# Redesigning a Helical Minibinder Against an ABC Transporter Substrate-Binding Protein

The target was an ABC transporter substrate-binding protein from Comamonadaceae, possibly a single domain of it. Proteins of this family capture a ligand and deliver it to a membrane transporter.

Target sequence: MGEAGDGFMGVMPYRYYYDTSAKAPMLEKIRAMRPEYQSTAYTQGFLTAMLFTEAAKRTLDAGKPLDGKNLKAALNSIKDFDTGGLIGVPITIKGNSIPVGRVYRADMKAQKMVAASDWISLDK

The binder was a 63-residue minibinder.

Starting design: SNYSFYYYLLKDYIDFLKEKKEKGELTKDQGKKILKFVIKYLKDFQKKDGSIDEDKLYDDFNN

Predicted starting complex, target first:
Amino acid sequence: MGEAGDGFMGVMPYRYYYDTSAKAPMLEKIRAMRPEYQSTAYTQGFLTAMLFTEAAKRTLDAGKPLDGKNLKAALNSIKDFDTGGLIGVPITIKGNSIPVGRVYRADMKAQKMVAASDWISLDK
Amino acid sequence: SNYSFYYYLLKDYIDFLKEKKEKGELTKDQGKKILKFVIKYLKDFQKKDGSIDEDKLYDDFNN
Repeated sequence: MGEAGDGFMGVMPYRYYYDTSAKAPMLEKIRAMRPEYQSTAYTQGFLTAMLFTEAAKRTLDAGKPLDGKNLKAALNSIKDFDTGGLIGVPITIKGNSIPVGRVYRADMKAQKMVAASDWISLDK
Repeated sequence: SNYSFYYYLLKDYIDFLKEKKEKGELTKDQGKKILKFVIKYLKDFQKKDGSIDEDKLYDDFNN
């Protein structure tokens, strides 16, 4: 698909691994540990772990045991969560969905995706 | 493989937990309880695919 695929655009729910267009402290740390490309499945997994840790901390701070009921309640209490740039805006959990994305354009000459929009709502 | 992906991600997660502990954003006891829950959860999903070396994971977190 060399230059034939150049300029193709798509929406990504997580920041492209090599997107350096803005400060993303958590993504920068991850890239320092793993400089080879990681897919959005990795980014999704790491963010899920970050959200779980926040929910678990809130549960423990409240003196409650870590179980499914308490963790679900804590997760649903999270508002404006700072993802460290894995997603370009703070996120609020709505029934386990994260309804934002960013448009990227393929640059086949550079073998990269380049940001083509700000972060946009996907829950219309 | 899925096992390699989980171990890979889990190692990075332990580093994340250690950093939160070092910053005072998570107590050592809280980190241990969280990791215990995660290991139990993963064992329930990976019993058919292999074992998890939980002693190594706890050692990584503590050191």

The site on the target was mostly helical. Nonpolar side chains (Met26, Met33, Ala41, Phe46, Ala49, Met50, Phe52, Ala56, Leu60, Leu71) made up much of it, with Tyr42 and Thr53 adding polar groups. Lys29, Arg34 and Lys57 brought positive charge, and Asp61 negative charge. The binder met this surface with helix 1, helix 2 and the loop between them.

Structures and outcomes alike are computed: each verdict is a structure prediction model's opinion of the interface, not a laboratory measurement, and whether any of these designs binds is unknown. In each round, mutations were made to the template, the best-ranked design so far.

1. The first mutation was Tyr13→Glu, in the binder's helix 1. Tyr13 lay against the target's Ala49 and hydrogen-bonded to its Thr53. The change was predicted to be deleterious, and the template stayed as it was. Glu13 kept the hydrogen bond to Thr53 but lost the contact with Ala49. A likely reason is that a charged chain suits a small nonpolar residue less well than an aromatic ring does.

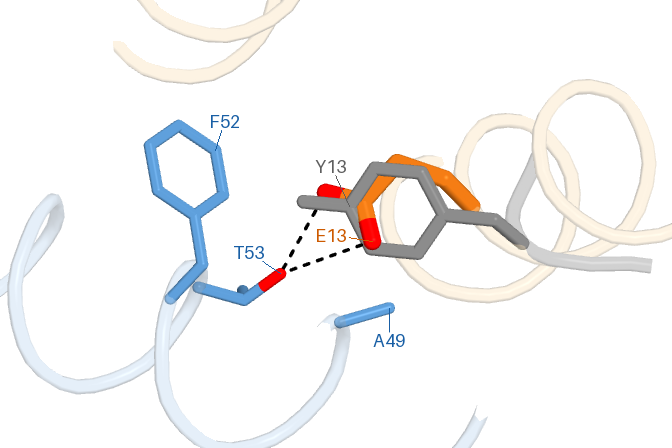
Tyr13→Glu in close-up, with the old side chain in gray, the new one in orange and the target's Ala49, Phe52 and Thr53 in blue. These views use one predicted model apiece and draw its polar contacts as dashes; the discussion ignores those that don't recur across predictions.

2. Two mutations came together: Asp12→Tyr in helix 1 and Glu25→Val in the loop. Asp12 formed a salt bridge with the target's Arg34, hydrogen-bonded to Tyr42 and touched Met33 and Phe46; Glu25 only grazed the target's Lys57. The calculation strongly disfavored the pair, so it was dropped. Tyr12 still met Met33 and Phe46, but both polar links were gone, while Val25 now rested on Lys57. Losing the negative charge opposite Arg34 probably mattered, though the pair cannot assign blame.

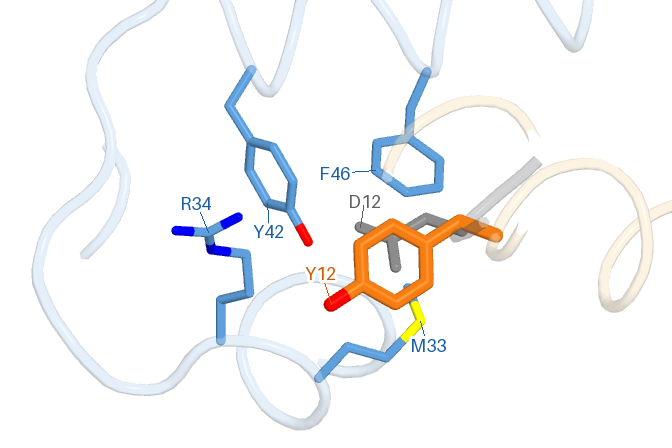
Asp12→Tyr in close-up, with the target's Met33, Arg34, Tyr42 and Phe46.

3. The next mutation was Phe37→Leu, in helix 2. Phe37 touched the target's Phe52, Leu66 and Leu71. This mutation was predicted to be beneficial, and it was carried into the template. Leu37 kept only the contact with Leu71, while the binder's Tyr41 gained one with the target's Thr48. Fewer contacts at position 37 do not explain a gain; perhaps the smaller nonpolar chain fitted with less crowding.

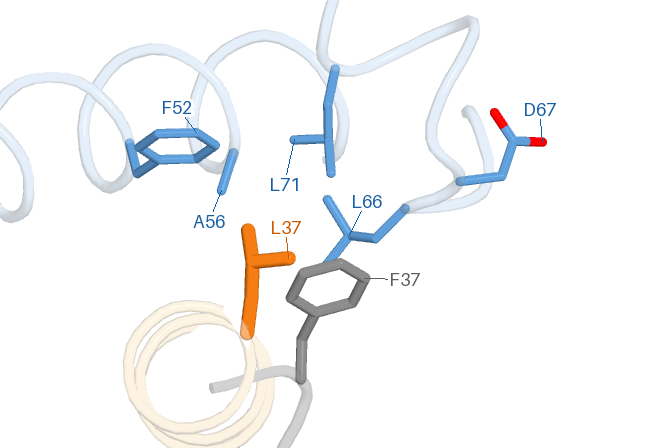
Phe37→Leu in close-up, with the target's Phe52, Ala56, Leu66, Asp67 and Leu71.

4. Leu26→Val in the loop was combined with Ile34→Glu in helix 2. Leu26 covered the target's Lys57, and Ile34 sat among Thr53, Ala56 and Leu60. Together they were expected to hurt badly, and the template was kept. The binder settled in a different pose, in which both Val26 and Glu34 touched Leu60. Placing a charge where a nonpolar chain had met Ala56 and Leu60 is the likelier cause, but the two changes were not separated.

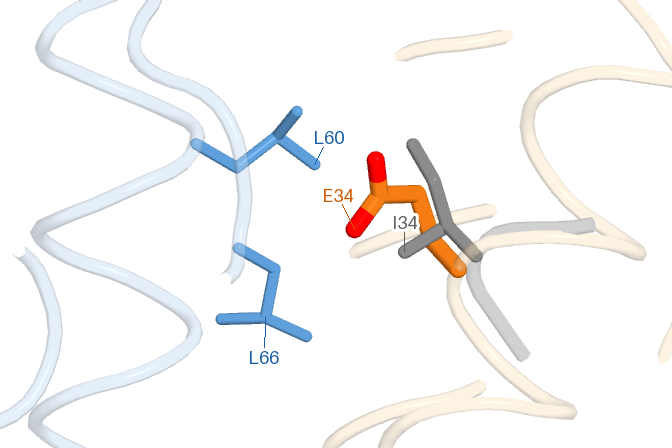
Ile34→Glu in close-up, with the old binder laid onto the new pose and the target's Leu60 and Leu66 shown.

5. Leu17→Ile changed a helix 1 residue that came only marginally close to the target's Thr53. The calculation disfavored it, and the template was unchanged. Ile17 sat just as marginally near Thr53. Elsewhere, the binder's Phe16 lost its contact with Thr53 and Tyr8 gained one with Arg34. The two side chains match in size and polarity, and the contacts do not clearly explain the result.

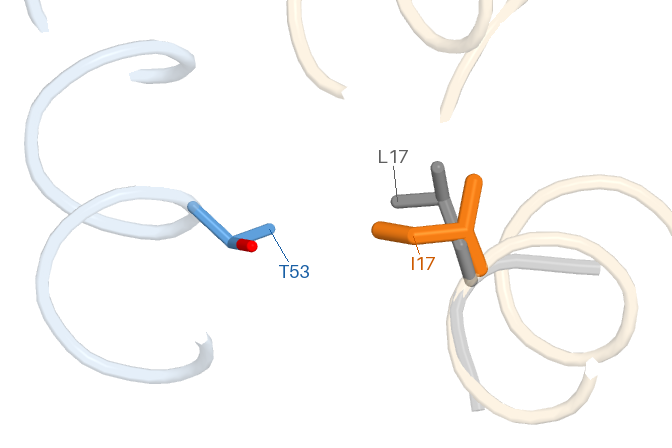
Leu17→Ile in close-up, with the target's Thr53.

6. Two helix 1 mutations were paired: Leu9→Phe and Tyr13→Leu. Leu9 touched the target's Tyr42 and Gly45; Tyr13 still met Ala49 and hydrogen-bonded to Thr53. The pair was predicted to be highly deleterious and was not kept. Phe9 reached Phe46 and Ala49 but left Tyr42, and Leu13 made only glancing contacts. Leucine cannot replace tyrosine's hydrogen bond, which may be part of the reason. In helix 2, Ile34 lost Leu60 and Leu37 lost Leu71.

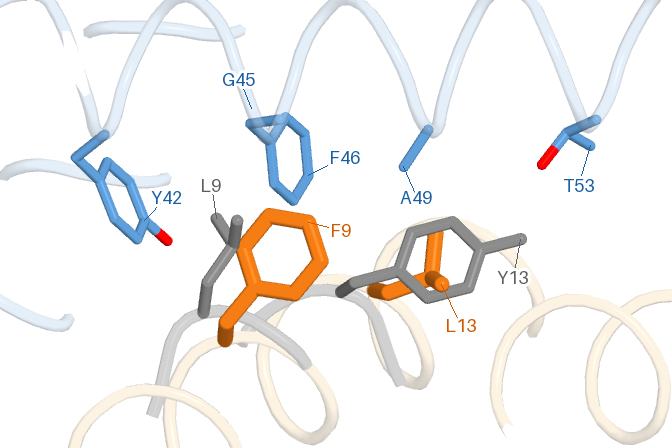
Leu9→Phe and Tyr13→Leu in close-up, with the target's Tyr42, Gly45, Phe46, Ala49 and Thr53.

7. Tyr13→Glu returned, now on a template carrying Leu37. Tyr13 had the same partners as before, Ala49 and Thr53. Again the mutation was expected to hurt, and the template stood. This time Glu13 kept both partners, so the loss cannot be put down to a missing contact there. Asp12 no longer packed against Arg34, and Ile34 came away from Leu60. Exchanging an aromatic ring for a charge in largely nonpolar surroundings remains a plausible cause.

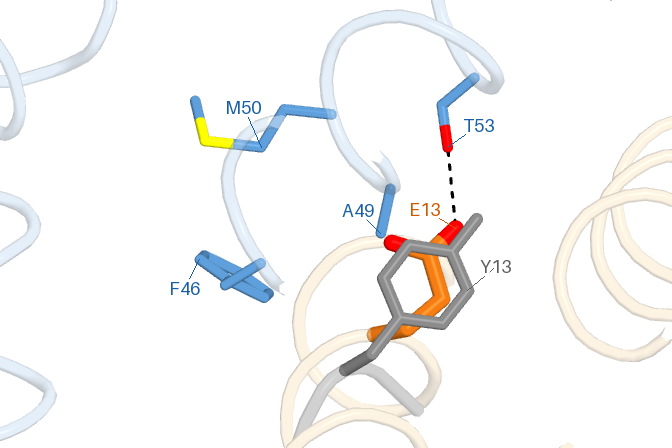
Tyr13→Glu on the later template in close-up, with the target's Phe46, Ala49, Met50 and Thr53.

8. Asp15→Glu in helix 1 was joined by Leu26→Ile in the loop. Asp15 touched the target's Met33, and Leu26 lay on Lys57. The calculation favored this pair, and both mutations entered the template. Each new residue kept its predecessor's contact. Both swaps were conservative, preserving charge at 15 and nonpolar character at 26. The contacts do not show where the gain arose.

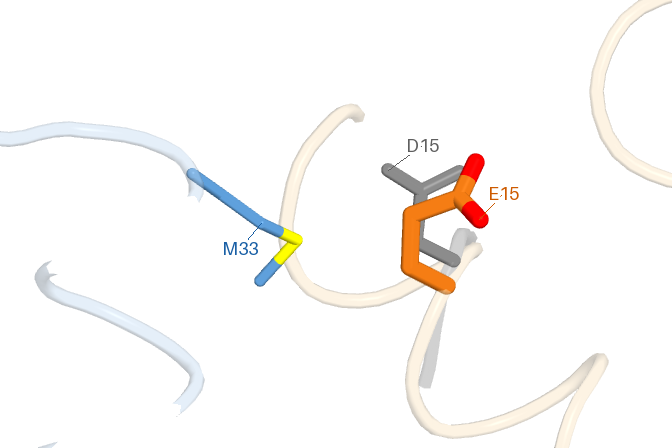
Asp15→Glu in close-up, with the target's Met33.

9. Asp60→Glu lay in helix 3, where Asp60 had no steady contact with the target. The mutation was predicted to be neutral, and the template was left alone. Glu60 made no steady contact either. An acid replaced an acid away from the interface, so little change is unsurprising.

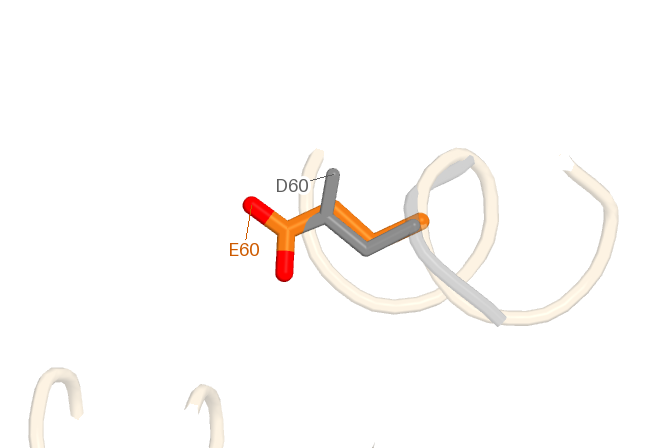
Asp60→Glu in close-up, with no target residue near enough to be drawn.

10. Val38→Phe enlarged a helix 2 residue that touched the target's Ala49. By the calculation it made almost no difference, and it was not adopted. Phe38 kept Ala49 and added Phe52, as a larger aromatic ring might. The pose shifted, however: Asp12 stopped packing against Arg34, and Tyr41 lost Thr48. Gains and losses may have offset one another.

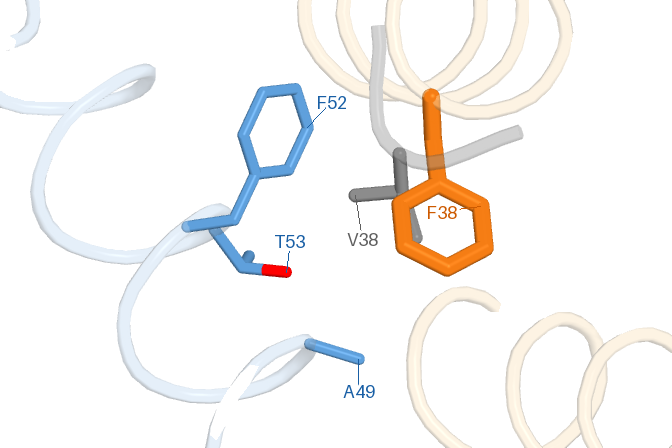
Val38→Phe in close-up, with the target's Ala49, Phe52 and Thr53.

11. Leu9→Phe and Tyr13→Leu were tried together again, on the template now carrying Glu15 and Ile26. Leu9 met Tyr42 and Gly45 on the target, while Tyr13 met Ala49 and hydrogen-bonded to Thr53. The pair was again expected to hurt severely, and it was rejected. The model could not place the binder reliably, so there are no new contacts to interpret. Losing tyrosine's polar group may have contributed, as before.

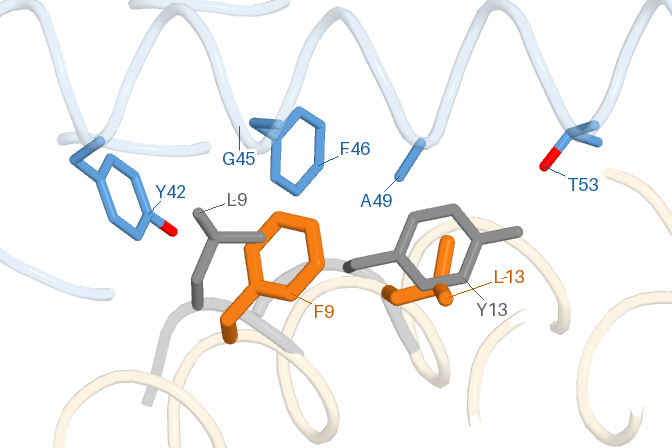
Leu9→Phe and Tyr13→Leu on the later template in close-up, with the target's Tyr42, Gly45, Phe46, Ala49 and Thr53.

12. Tyr8→Phe and Tyr13→Asp were made together in helix 1. Tyr8 hydrogen-bonded to the target's Arg34 through its backbone, and Tyr13 held Ala49 and Thr53. The calculation disfavored the pair by a wide margin, and the template did not change. Phe8 packed against Arg34. Asp13 still touched Ala49 but lost the hydrogen bond to Thr53, perhaps because its chain is shorter. The pair leaves each mutation's share unknown.

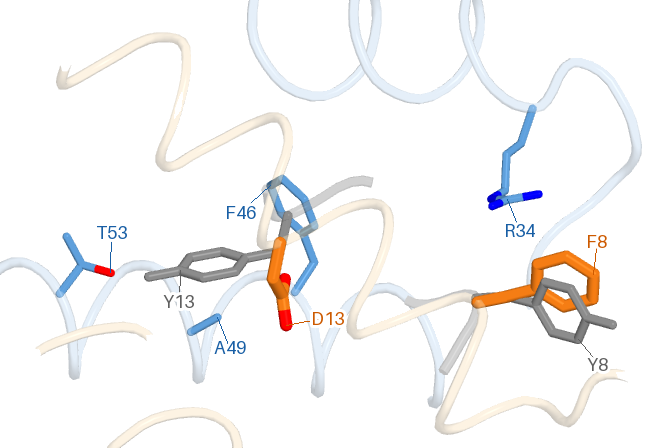
Tyr8→Phe and Tyr13→Asp in close-up, with the target's Arg34, Phe46, Ala49 and Thr53.

13. Phe5→Met, in helix 1, was paired with Gln46→Asn in a loop. Phe5 packed against the target's Tyr42; Gln46 had no steady contact. The two were predicted to be beneficial and joined the template. Met5 kept Tyr42 and added Ala41, which suits a nonpolar chain, while Asn46 still touched nothing steadily. Position 5 is the more likely source of the gain, though the pair does not prove it.

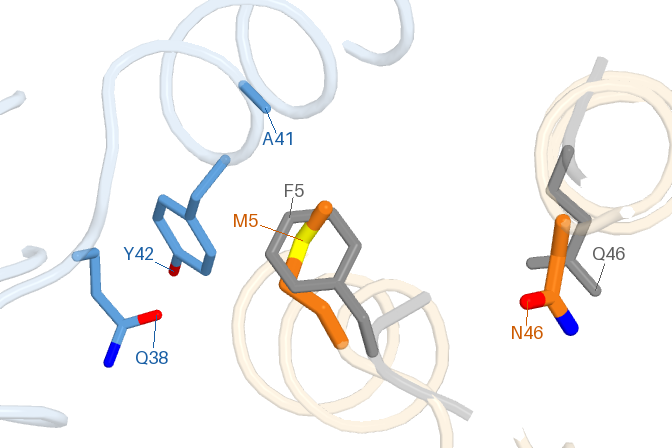
Phe5→Met and Gln46→Asn in close-up, with the target's Gln38, Ala41 and Tyr42.

14. Leu9→Phe appeared once more, this time with Glu25→Gln in the loop. Leu9 touched the target's Tyr42, Gly45 and Phe46, and Glu25 just reached Lys57. This combination was expected to hurt, and the template was retained. Phe9 kept all three partners and gained Ala49, yet Met5 lost both Ala41 and Tyr42. The bulkier ring may have disturbed its neighborhood, but Gln25 had also given up a negative charge near Lys57.

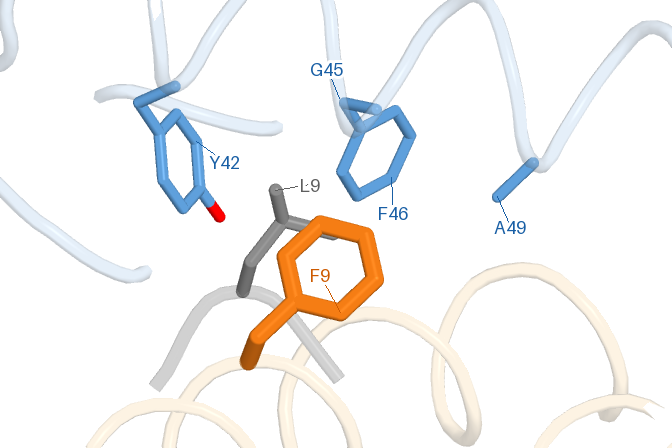
Leu9→Phe in close-up, with the target's Tyr42, Gly45, Phe46 and Ala49.

15. Asp12→Met was tested alone. Asp12 held its salt bridge with the target's Arg34 and its hydrogen bond to Tyr42, and it also packed against Met33. The mutation was predicted to be strongly deleterious, and the template stayed. Met12 touched Lys29, Ile30, Met33 and Phe46, more residues than before, but without either polar link. The likely lesson is that nonpolar contact did not make up for the lost charge pairing.

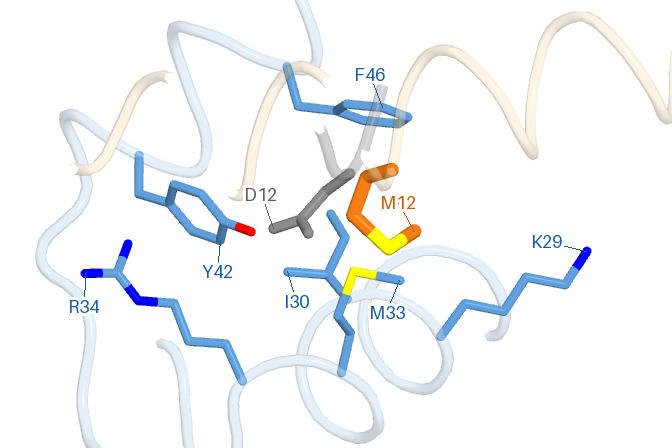
Asp12→Met in close-up, with the target's Lys29, Ile30, Met33, Arg34, Tyr42 and Phe46.

16. Glu15→Thr and Phe16→Leu altered neighboring residues in helix 1. Glu15 touched the target's Met33; Phe16 touched Met26, Met50 and Thr53. The pair was predicted to be neutral overall, and neither mutation was carried forward. Thr15 kept Met33. Leu16 kept Met26 and gained Lys29 and Phe46, but lost Met50 and Thr53. Leucine's nonpolar character may have preserved much of phenylalanine's role.

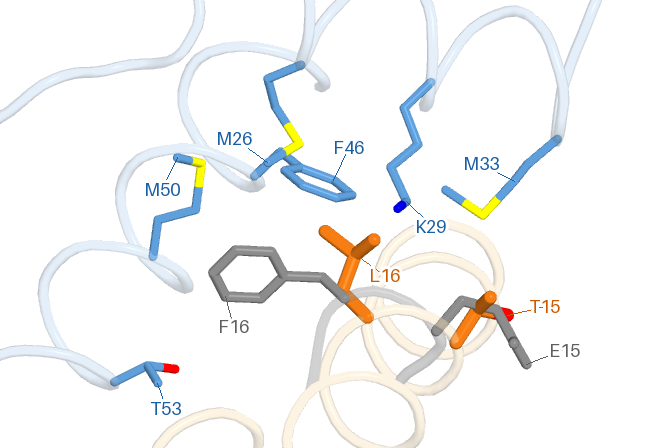
Glu15→Thr and Phe16→Leu in close-up, with the target's Met26, Lys29, Met33, Phe46, Met50 and Thr53.

17. Gln30→Leu and Tyr41→Phe were combined in helix 2. Gln30 packed against the target's Leu60 and hydrogen-bonded to Asp61; Tyr41 lay against Phe52. The calculation disfavored the pair, and the template was kept. Leu30 held Leu60 but could not hydrogen-bond to Asp61, a likely part of the cost. Phe41 kept Phe52 and added Thr48, so its contacts give no sign of harm.

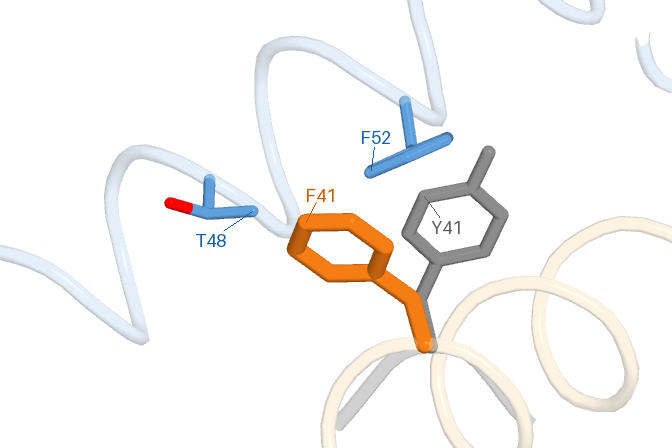
Tyr41→Phe in close-up, with the target's Thr48 and Phe52.

The best design overall was therefore the template from round 13, carrying Phe5→Met, Asp15→Glu, Leu26→Ile, Phe37→Leu and Gln46→Asn. It was predicted to be far better than the starting design, with a confidently modelled interface.

Final design: SNYSMYYYLLKDYIEFLKEKKEKGEITKDQGKKILKLVIKYLKDFNKKDGSIDEDKLYDDFNN

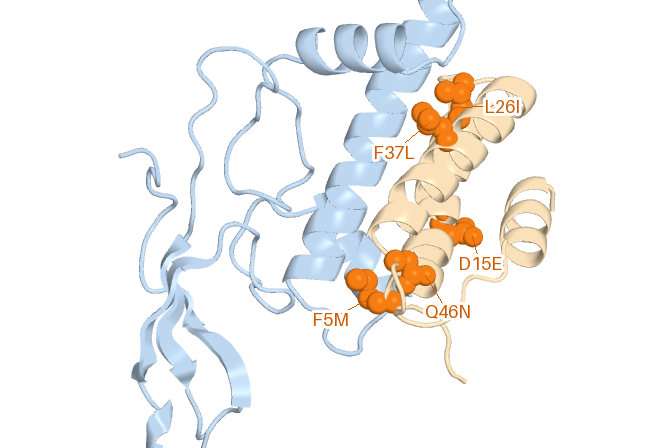
The whole final complex, with the target in pale blue, the binder in pale orange and the side chains that differ from the start as orange spheres.

What this target wants from a binder, as far as the predictions show, is a mostly nonpolar face with a few well-placed polar groups. The clearest case is position 12, where an acid pairs with the target's Arg34 and hydrogen-bonds to Tyr42: methionine alone was strongly disfavored, and tyrosine fared as badly in a pair. Position 13 favors tyrosine, which meets Ala49 and Thr53; glutamate alone lost twice, and leucine and aspartate lost in pairs. At position 9, beside Tyr42 and Gly45, leucine is the safer choice, since phenylalanine lost in every combination tried, though never alone. Leucine also outranked isoleucine at 17, for reasons the contacts leave unclear.

In helix 2, leucine is favored over phenylalanine at 37, near Leu71. Position 34 seems to need a nonpolar chain against Ala56 and Leu60, and glutamine at 30 seems worth keeping for Asp61, though both lessons rest on paired mutations. Methionine at 5, glutamate at 15 and isoleucine at 26 came with predicted gains, also in pairs. Position 38 tolerated either valine or phenylalanine, and position 60, away from the target, accepted either acid. The predictions therefore favor avoiding charge at 13 and probably at 34, keeping the acid at 12, and not assuming that a larger side chain or a longer list of contacts makes a better binder.